The target was a NUDIX domain-containing protein from Candidatus Lokiarchaeota archaeon, possibly just one domain of it: MSKNRKERKFPRITIDSIVDLGDSIVLIKRLNPPFEGQWAIPGGFIELGERVEDAVIRETKEETGLDVRIKNIFNVYSDPNRDPRGHTITLVYICDNIGNADKNLKANTDAEEVRIFKKEEIQNLKLAFDHSKILNDYLNNIK

The starting binder was an antibody Fv: VH: EVKLHQSGAELVNPGASVKISCKAPGYTFNSGEMEWVKQRPGHGLEWIGEINTNIGNTNYNEKFKDKATFTADTSSNTAYMQLSSLTSDDSAVYYCAKGGHAYWGQGTTVTVSS VL: DIELTQSPSSMYASLGERVTITCKASQDISGDLNWFQQKPGKSPKTLIYHASKLKDGVPSRFSGSGSGQDYSLIISSLEFEDMGIYYCLQDFQIPSTFGGGTKLELK

Here is the predicted structure of the unmutated complex.
């Protein structure tokens, strides 16, 4: 008789990169569902075998064209329903831009558009996923 | 084509409450916000607010924050808007919309009798 | 709140005519503007999203353009079925807001 055994299921892990330019934050406009055409914090899935810090730098470069250094982790957001693609935990990092953001900012194939937003604009901006909560927490210094 | 299905027309007394439902296909329901819009002659279209159907976060137009309450039931792929303390100004057609207003429900007419 | 000013409020046009409807936002909305059509007694039908992207199933005679504060809906050759009211809508900031509408009537 063959044994039935349930394969273990795991939440997926993403990173999100708050690129803080002082008075402004860098956001991307999503190209693909879910939340196509909505603004979001740059980020993406961590690849197997990749350190989370390396994923932050890689995804930020891919989506915004910016080279960044990590300042610190901000928080972890883990509501099982936050991502409609499935149970996804995101690690949110605060990053400093290296070089000139105005000259280096470029969207790529994973983002339809990338833009610098004044921090005062963000409160009313329509954002993907739980990113309104994340940015409000960051801008109001809530951990 | 994505179809949003709203509950039927309501005829209600002043001061009462009404709850309008909006059902979407699961793949659509789980993907973004459900938005609610009011339409009546002479006042155009007004955005009432939205609910993230996955996590329950809501955003209300200030004009409607004391009038409308949003909920969502992911098990039935149905969002709800409750309108309270109804007056004649609340007589309107109410729409749900999804995908950044790419898909609209068929509308629910609410008539508040005088 | 972001105000959207549509022009004209109403117009008459002939079959085959090129029609242009404009929408001006009170501030830069980064192309987060939709166009939809509504016929009497019917629900809205979205035509254009993100200023210029044609929604699937919408005839190619419809197009959208613009950036910043200034946006246009263009019907390259008016057909009988195009009569109705056209609205713009911004989804850049909460609350989302609508233009006042443009009633398009056949001459």
């Amino acid at each position: 008789m063959s044994k039935n055994r349930k394969e273990r299921k795991f939440p997926r892990i993403t990173i999100d990169s708050i690129v803080d330019l002082g008075d402004s934050i860098v956001l991307i406009k999503r190209l693909n569902p879910p939340f196509e055409g909505q603004w979001a914090i740059p980020g993406g899935f961590i690849e197997l075998g990749e350190r989370v810090e390396d994923a932050v730098i890689r995804e930020t470069k891919e989506e915004t064209g910016l080279d960044v250094r990590i300042k610190n982790i901000f928080n972890v957001y883990s509501d099982p329903n936050r991502d409609p693609r499935g149970h996804t935990i995101t690690l949110v990092y605060i990053c400093d831009n290296i070089g000139n953001a105005d000259k280096n900012l470029k969207a790529n194939t994973d983002a339809e558009e990338v833009r610098i937003f004044k921090k005062e604009e963000i409160q009313n901006l329509k954002l993907a996923f739980d990113h309104s909560k994340i940015l409000n927490d960051y801008l109001n210094n809530i951990k | 084509e994505v179809k949003l299905h709203q509950s039927g027309a309501e005829l209600v007394n002043p001061g009462a409450s009404v709850k309008i439902s909006c059902k979407a296909p699961g793949y659509t329901f789980n993907s973004g916000e459900m938005e609610w819009v009011k339409q009546r002659p002479g006042h155009g279209l007004e955005w009432i607010g939205e609910i993230n159907t996955n996590i329950g976060n809501t955003n209300y137009n200030e004009k409607f924050k004391d009038k409308a309450t949003f909920t969502a039931d992911t098990s039935s792929n149905t969002a709800y808007m409750q309108l309270s303390s109804l007056t004649s100004d609340d007589s309107a057609v109410y729409y749900c919309a999804k995908g950044g207003h790419a898909y609209w429900g068929q509308g629910t007419t609410v008539t508040v009798s005088s | 709140d972001i105000e959207l000013t549509q022009s004209p409020s109403s117009m008459y046009a002939s079959l085959g005519e090129r029609v242009t409807i404009t929408c001006k936002a009170s501030q830069d909305i980064s192309g987060d503007l939709n166009w939809f059509q509504q016929k009497p007694g019917k629900s809205p039908k979205t035509l254009i999203y993100h200023a210029s992207k044609l929604k699937d199933g919408v005839p190619s005679r419809f197009s959208g353009s613009g950036s910043g504060q200034d946006y246009s809906l263009i019907i390259s050759s008016l057909e009988f079925e195009d009569m109705g009211i056209y609205y713009c809508l911004q989804d850049f900031q909460i609350p989302s807001t609508f233009g006042g509408g443009t009633k398009l009537e056949l001459k």

The site combined strand residues such as K29, W39 and R115 with several loops. Target K126 formed salt bridges with heavy E35, heavy E50 and light D91. Numbering runs sequentially along each chain, and residues not marked heavy or light belong to the target. All structures were computed, and each verdict on binding is a prediction from them, not a measurement.

The first mutant changed N to V at heavy position 52 and D to W at light position 32. The asparagine had hydrogen-bonded to the F129 backbone, while the aspartate had paired with K29 and hydrogen-bonded to W39. The predicted effect was negative. No reliable binding mode emerged, perhaps because neither replacement could reproduce those polar bonds.

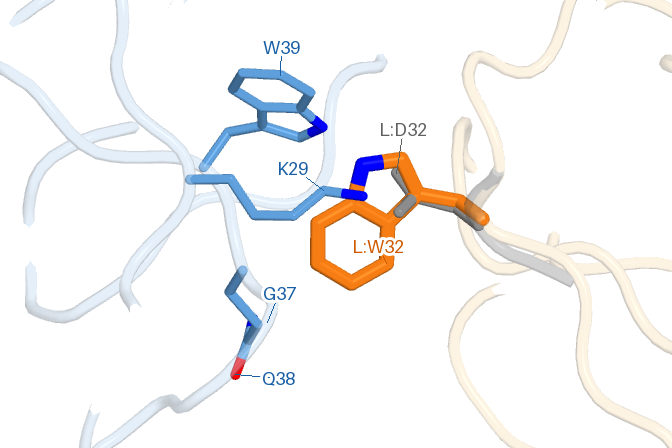
Light D to W at position 32, overlaid on the earlier pose near K29 and W39, with the old side chain gray, the new one orange and target residues blue. In every panel, a dashed line is a polar contact in that particular model; some don't hold up in repeat predictions, and the text doesn't count them.

Next came S to R at light position 30 and Q to V at light position 93. The serine had hydrogen-bonded to K29 and R115, and the glutamine had rested against N124. The modelled interaction got weaker, and the antibody's placement became uncertain. Arginine beside two basic target residues may have been repelled.

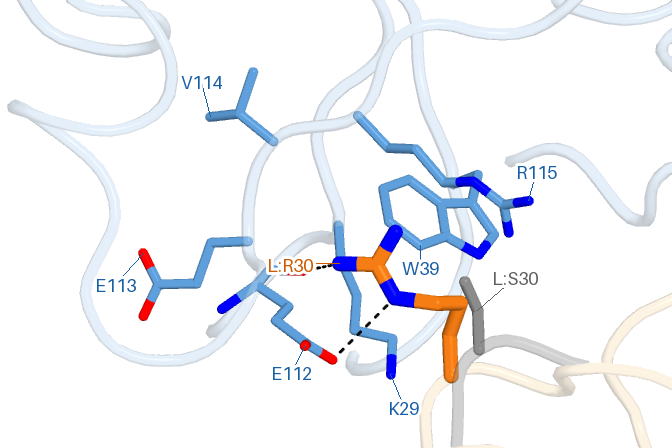
Light S to R at position 30, with K29, E112 and R115.

The heavy chain then took T to P at position 53 and A to R at position 102. Neither original residue had held a lasting contact. The predicted effect was strongly positive, and this mutant became the running best. Heavy R102, in CDR-H3, formed a salt bridge with E36. That charge pair probably helped, although heavy P53, still without a stable contact, might have stiffened its loop.

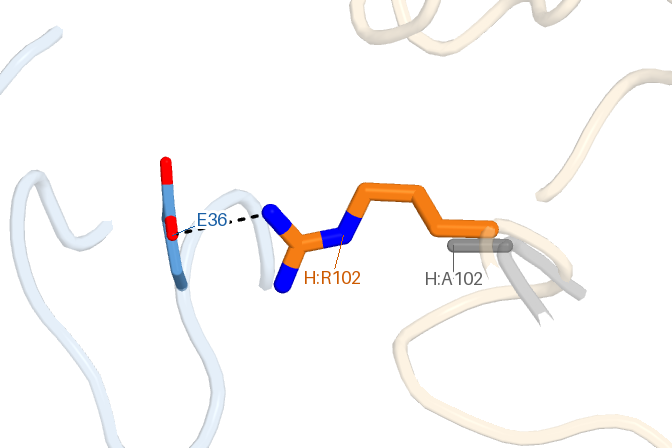
Heavy A to R at position 102, with E36.

G to L at heavy position 32 was paired with S to E at light position 96. The glycine had grazed F35, and the serine had hydrogen-bonded to K126. The modelled interaction got much weaker, with no dependable pose. Either larger side chain may have been hard to fit, even a glutamate whose charge suited K126.

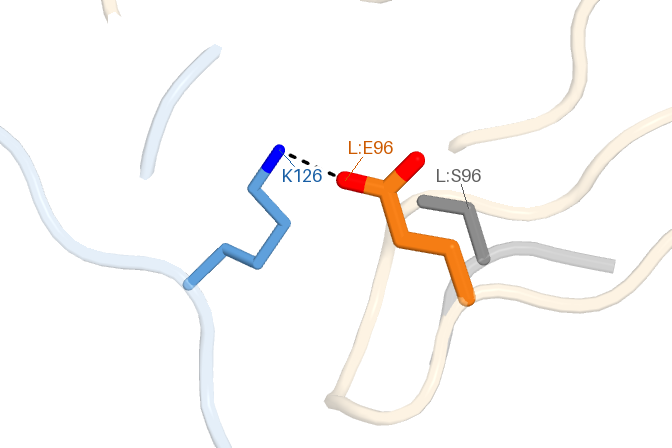
Light S to E at position 96, with K126.

Another mutant carried N to T at heavy position 30, which had brushed P84, and F to L at light position 92, which had lain against F117 and L125. Its predicted effect was positive, making it the running best. Light L92 kept both neighbours, added W39 and showed a backbone hydrogen bond with K126, as the starting design had. Heavy T30 stayed peripheral, while heavy S31 gained a backbone bond with F35. Leucine may have fitted the hydrophobic patch better, though neither mutation was tested alone.

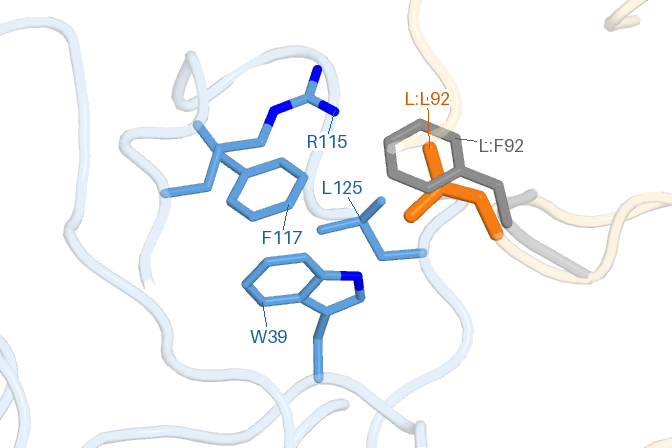
Light F to L at position 92, with W39, F117 and L125.

The light chain next received D to Y at position 32 and S to A at position 96, replacing partners of K29, W39 and K126. A large negative effect was predicted, and the model could not settle on a complex. Tyrosine lacked the negative charge and alanine the hydroxyl, so either loss could have been responsible.

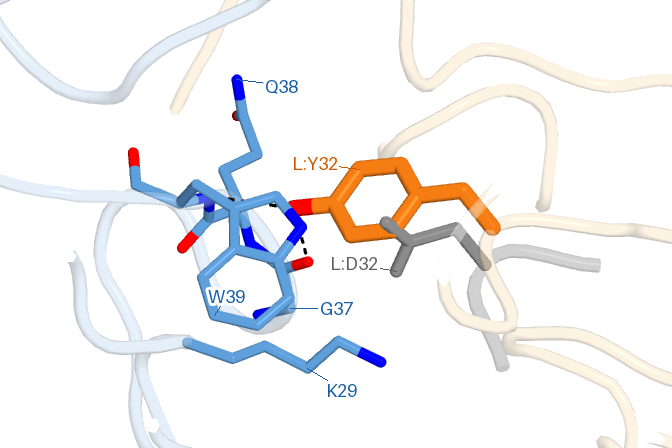
Light D to Y at position 32, with K29 and W39.

T to D at heavy position 30 came with Q to A at light position 93. The threonine had only skimmed P84, and the glutamine E121, N124, L125 and K126. The modelled interaction weakened. Alanine no longer reached E121, and heavy S31 lost its bond with F35, suggesting that small changes at the rim could disturb nearby contacts.

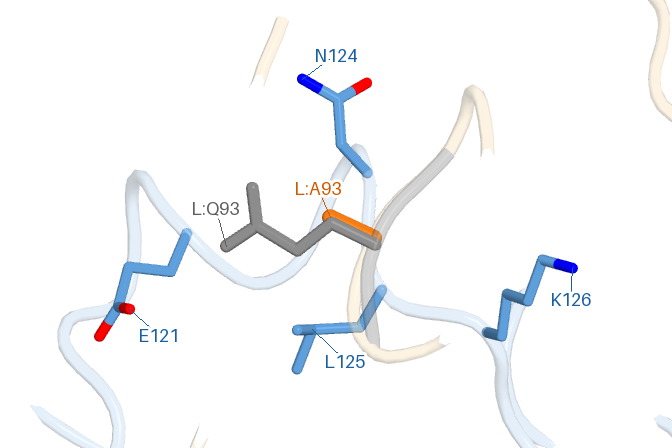
Light Q to A at position 93, with E121, N124, L125 and K126.

Two light mutations followed: D to F at position 32, the partner of K29 and W39, and L to N at position 92, which had sat among W39, F117 and L125. The predicted effect was strongly negative, and no trustworthy pose remained. The pair probably mismatched both surfaces, putting a nonpolar ring beside lysine and an amide in a hydrophobic patch.

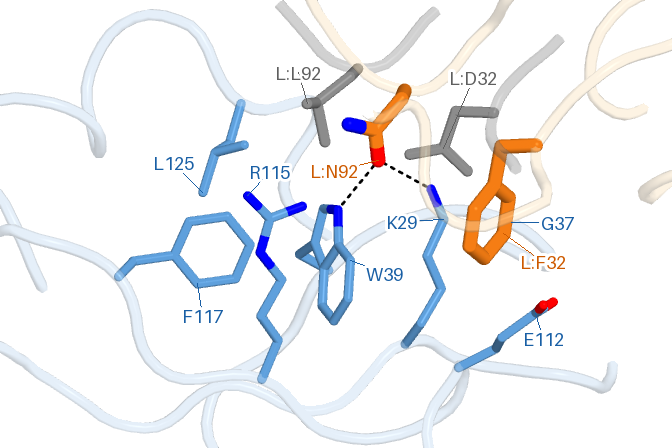
Light L to N at position 92 and D to F at position 32, with K29, W39, F117 and L125.

E to P at heavy position 33, which had leaned on F35, was combined with S to Y at light position 96, the hydrogen-bond partner of K126. The modelled interaction became far weaker and its geometry uncertain. Every mutant replacing light S96 had now fared badly, pointing to a need for a small hydroxyl side chain there.

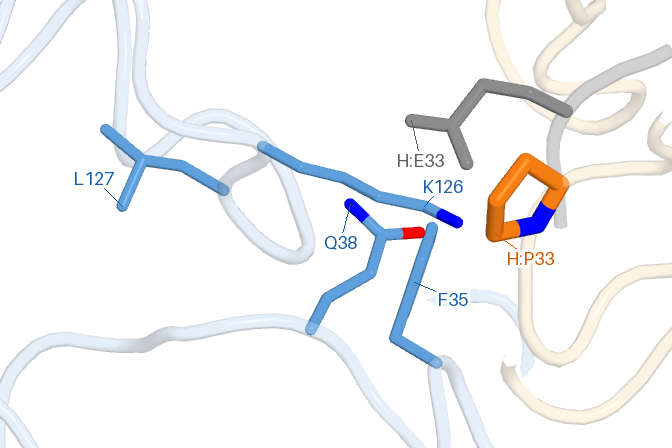
Heavy E to P at position 33, with F35 and Q38.

The next mutant had T to N at heavy position 30 and Q to R at light position 93, both sites of glancing contact, with P84 and the N124 region respectively. Its predicted effect was negative. Light R93 paired with E121 and touched L125 but also approached R115, and light L92 lost F117. Repulsion and poorer packing may have outweighed the new salt bridge.

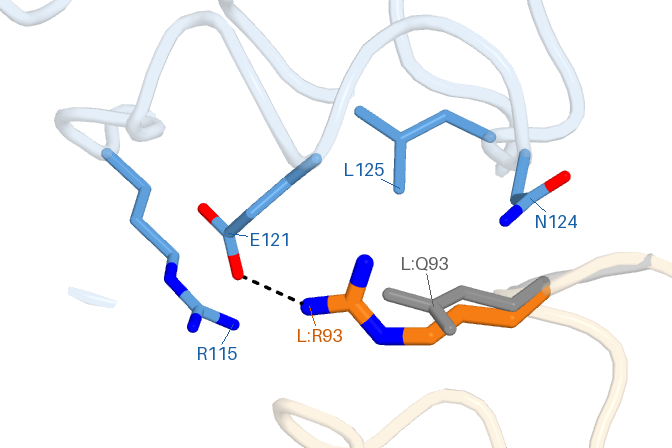
Light Q to R at position 93, with R115, E121 and L125.

R to H at heavy position 102 and D to Q at light position 32 replaced the salt-bridge partners of E36 and K29. The modelled interaction weakened sharply, leaving no credible pose. Both replacements were polar but largely uncharged, which suggested that charge mattered at one or both sites.

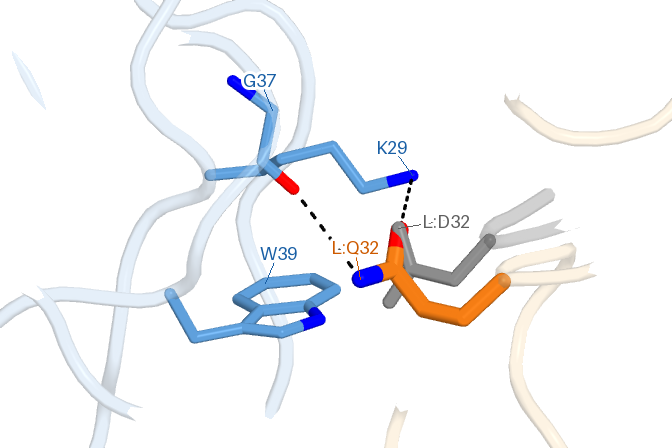
Light D to Q at position 32, with K29 and W39.

Then came I to S at heavy position 55, which had rested on R82 and D130, and I to T at light position 94, which had touched K126 and shared a backbone bond with N124. The predicted effect was strongly negative. Light T94 kept those contacts and added a hydrogen bond to N124, and heavy N54 gained one to N81, but heavy S55 lost hold of the target. Extra hydrogen bonds apparently could not replace nonpolar bulk.

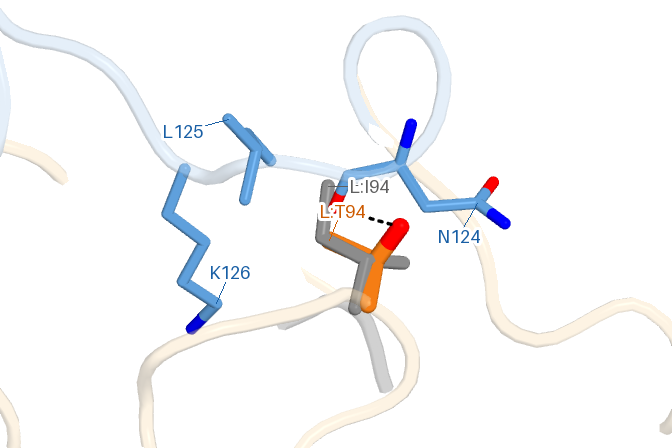
Light I to T at position 94, with N124 and K126.

The heavy chain next carried E to K at position 33, beside F35, and I to V at position 55, beside R82 and D130. The modelled interaction was essentially unchanged, so the running best stood. Heavy K33 kept F35 and hydrogen-bonded to the L127 backbone, heavy V55 shifted to N81, and heavy S31 lost its F35 bond. Gains and losses may have cancelled.

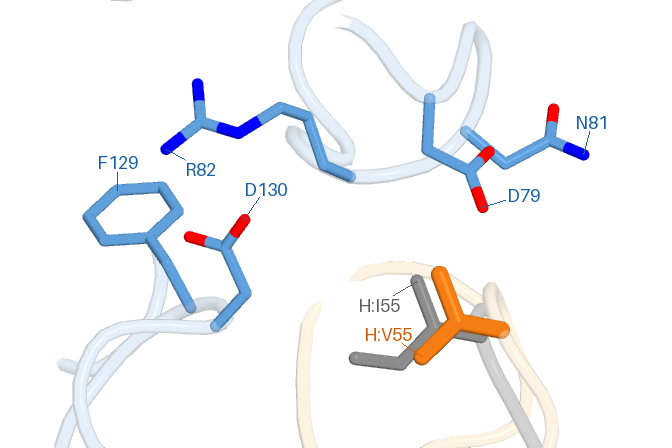
Heavy I to V at position 55, with N81, R82 and D130.

E to K at heavy position 35, a salt-bridge partner of K126, accompanied H to M at light position 50, which had touched E36 and G37. The predicted effect was about neutral, and neither mutation was kept. Heavy K35 put like charge near K126, while light M50 added contact with E112 and light L92 lost F117. The contacts did not readily explain this tolerance.

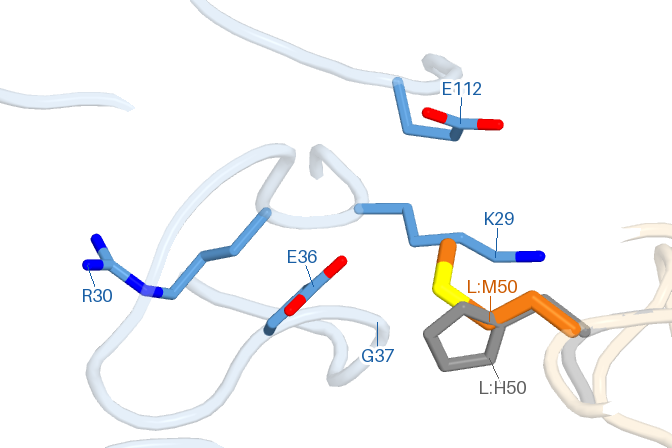
Light H to M at position 50, with E36, G37 and E112.

R to Q at heavy position 102, the partner of E36, was tried with L to V at light position 92, in the W39, F117 and L125 patch. The modelled interaction got much weaker. Heavy Q102 made no lasting contact, and light V92 kept only its backbone bond with K126. Glutamine presumably lacked the charge, and valine the reach.

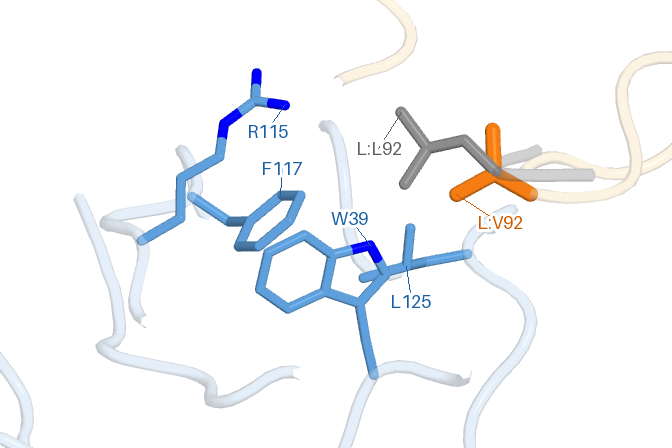
Light L to V at position 92, with W39, F117 and L125.

The heavy chain also took S to D at position 31 and E to P at position 33, which had met F35 through a backbone bond and packing respectively. The predicted effect was positive, giving a new running best. Both contacts survived, heavy N52 joined in against F35, and heavy N54 hydrogen-bonded to the N81 backbone, although heavy I55 lost D130. Proline may have helped shape the loop around F35, and its tolerance here cast further suspicion on light Y96 in the earlier pairing.

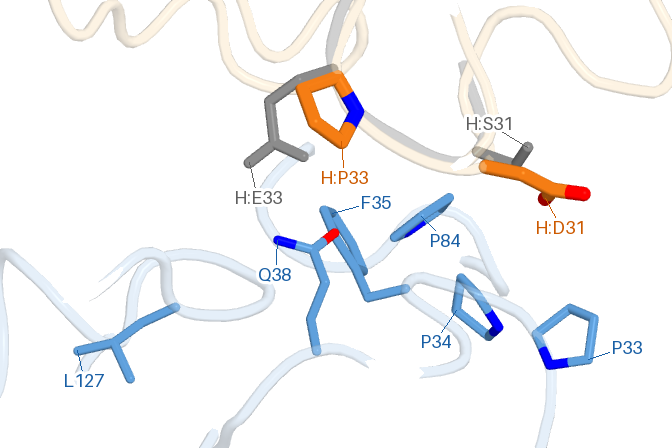
Heavy S to D at position 31 and E to P at position 33, with P34, F35 and P84.

That mutant was the overall best, with a confidently modelled interaction far stronger than the start's. It carried heavy T30, D31, P33, P53 and R102, and light L92: VH: EVKLHQSGAELVNPGASVKISCKAPGYTFTDGPMEWVKQRPGHGLEWIGEINPNIGNTNYNEKFKDKATFTADTSSNTAYMQLSSLTSDDSAVYYCAKGGHRYWGQGTTVTVSS VL: DIELTQSPSSMYASLGERVTITCKASQDISGDLNWFQQKPGKSPKTLIYHASKLKDGVPSRFSGSGSGQDYSLIISSLEFEDMGIYYCLQDLQIPSTFGGGTKLELK

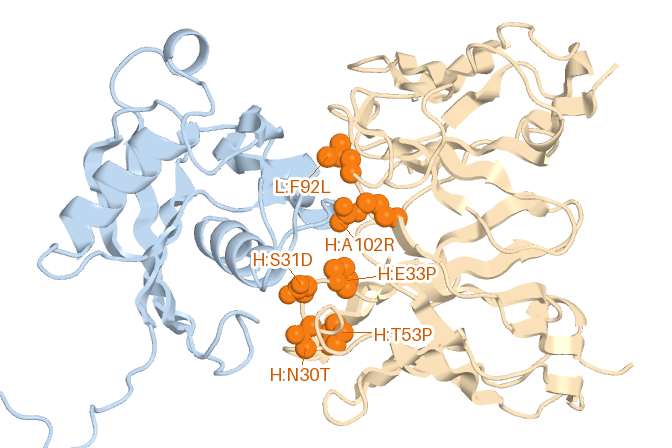
The final complex, with the target pale blue, the binder pale orange and side chains differing from the start as orange spheres.

Because mutations came in pairs, lessons about single positions remained inferences. The predictions favored arginine at heavy 102 for E36, aspartate at light 32 for K29 and W39, and serine at light 96 for K126. Acidic partners also surrounded K126, though heavy E35 appeared replaceable. They favored leucine at light 92 against W39, F117 and L125, nonpolar side chains at heavy 55 and light 94, glutamine at light 93, and heavy D31 with P33 beside F35. They argued against arginine near R115, neutralizing light 32 or heavy 102, shortening light 92, and trading hydrophobic packing for extra hydrogen bonds.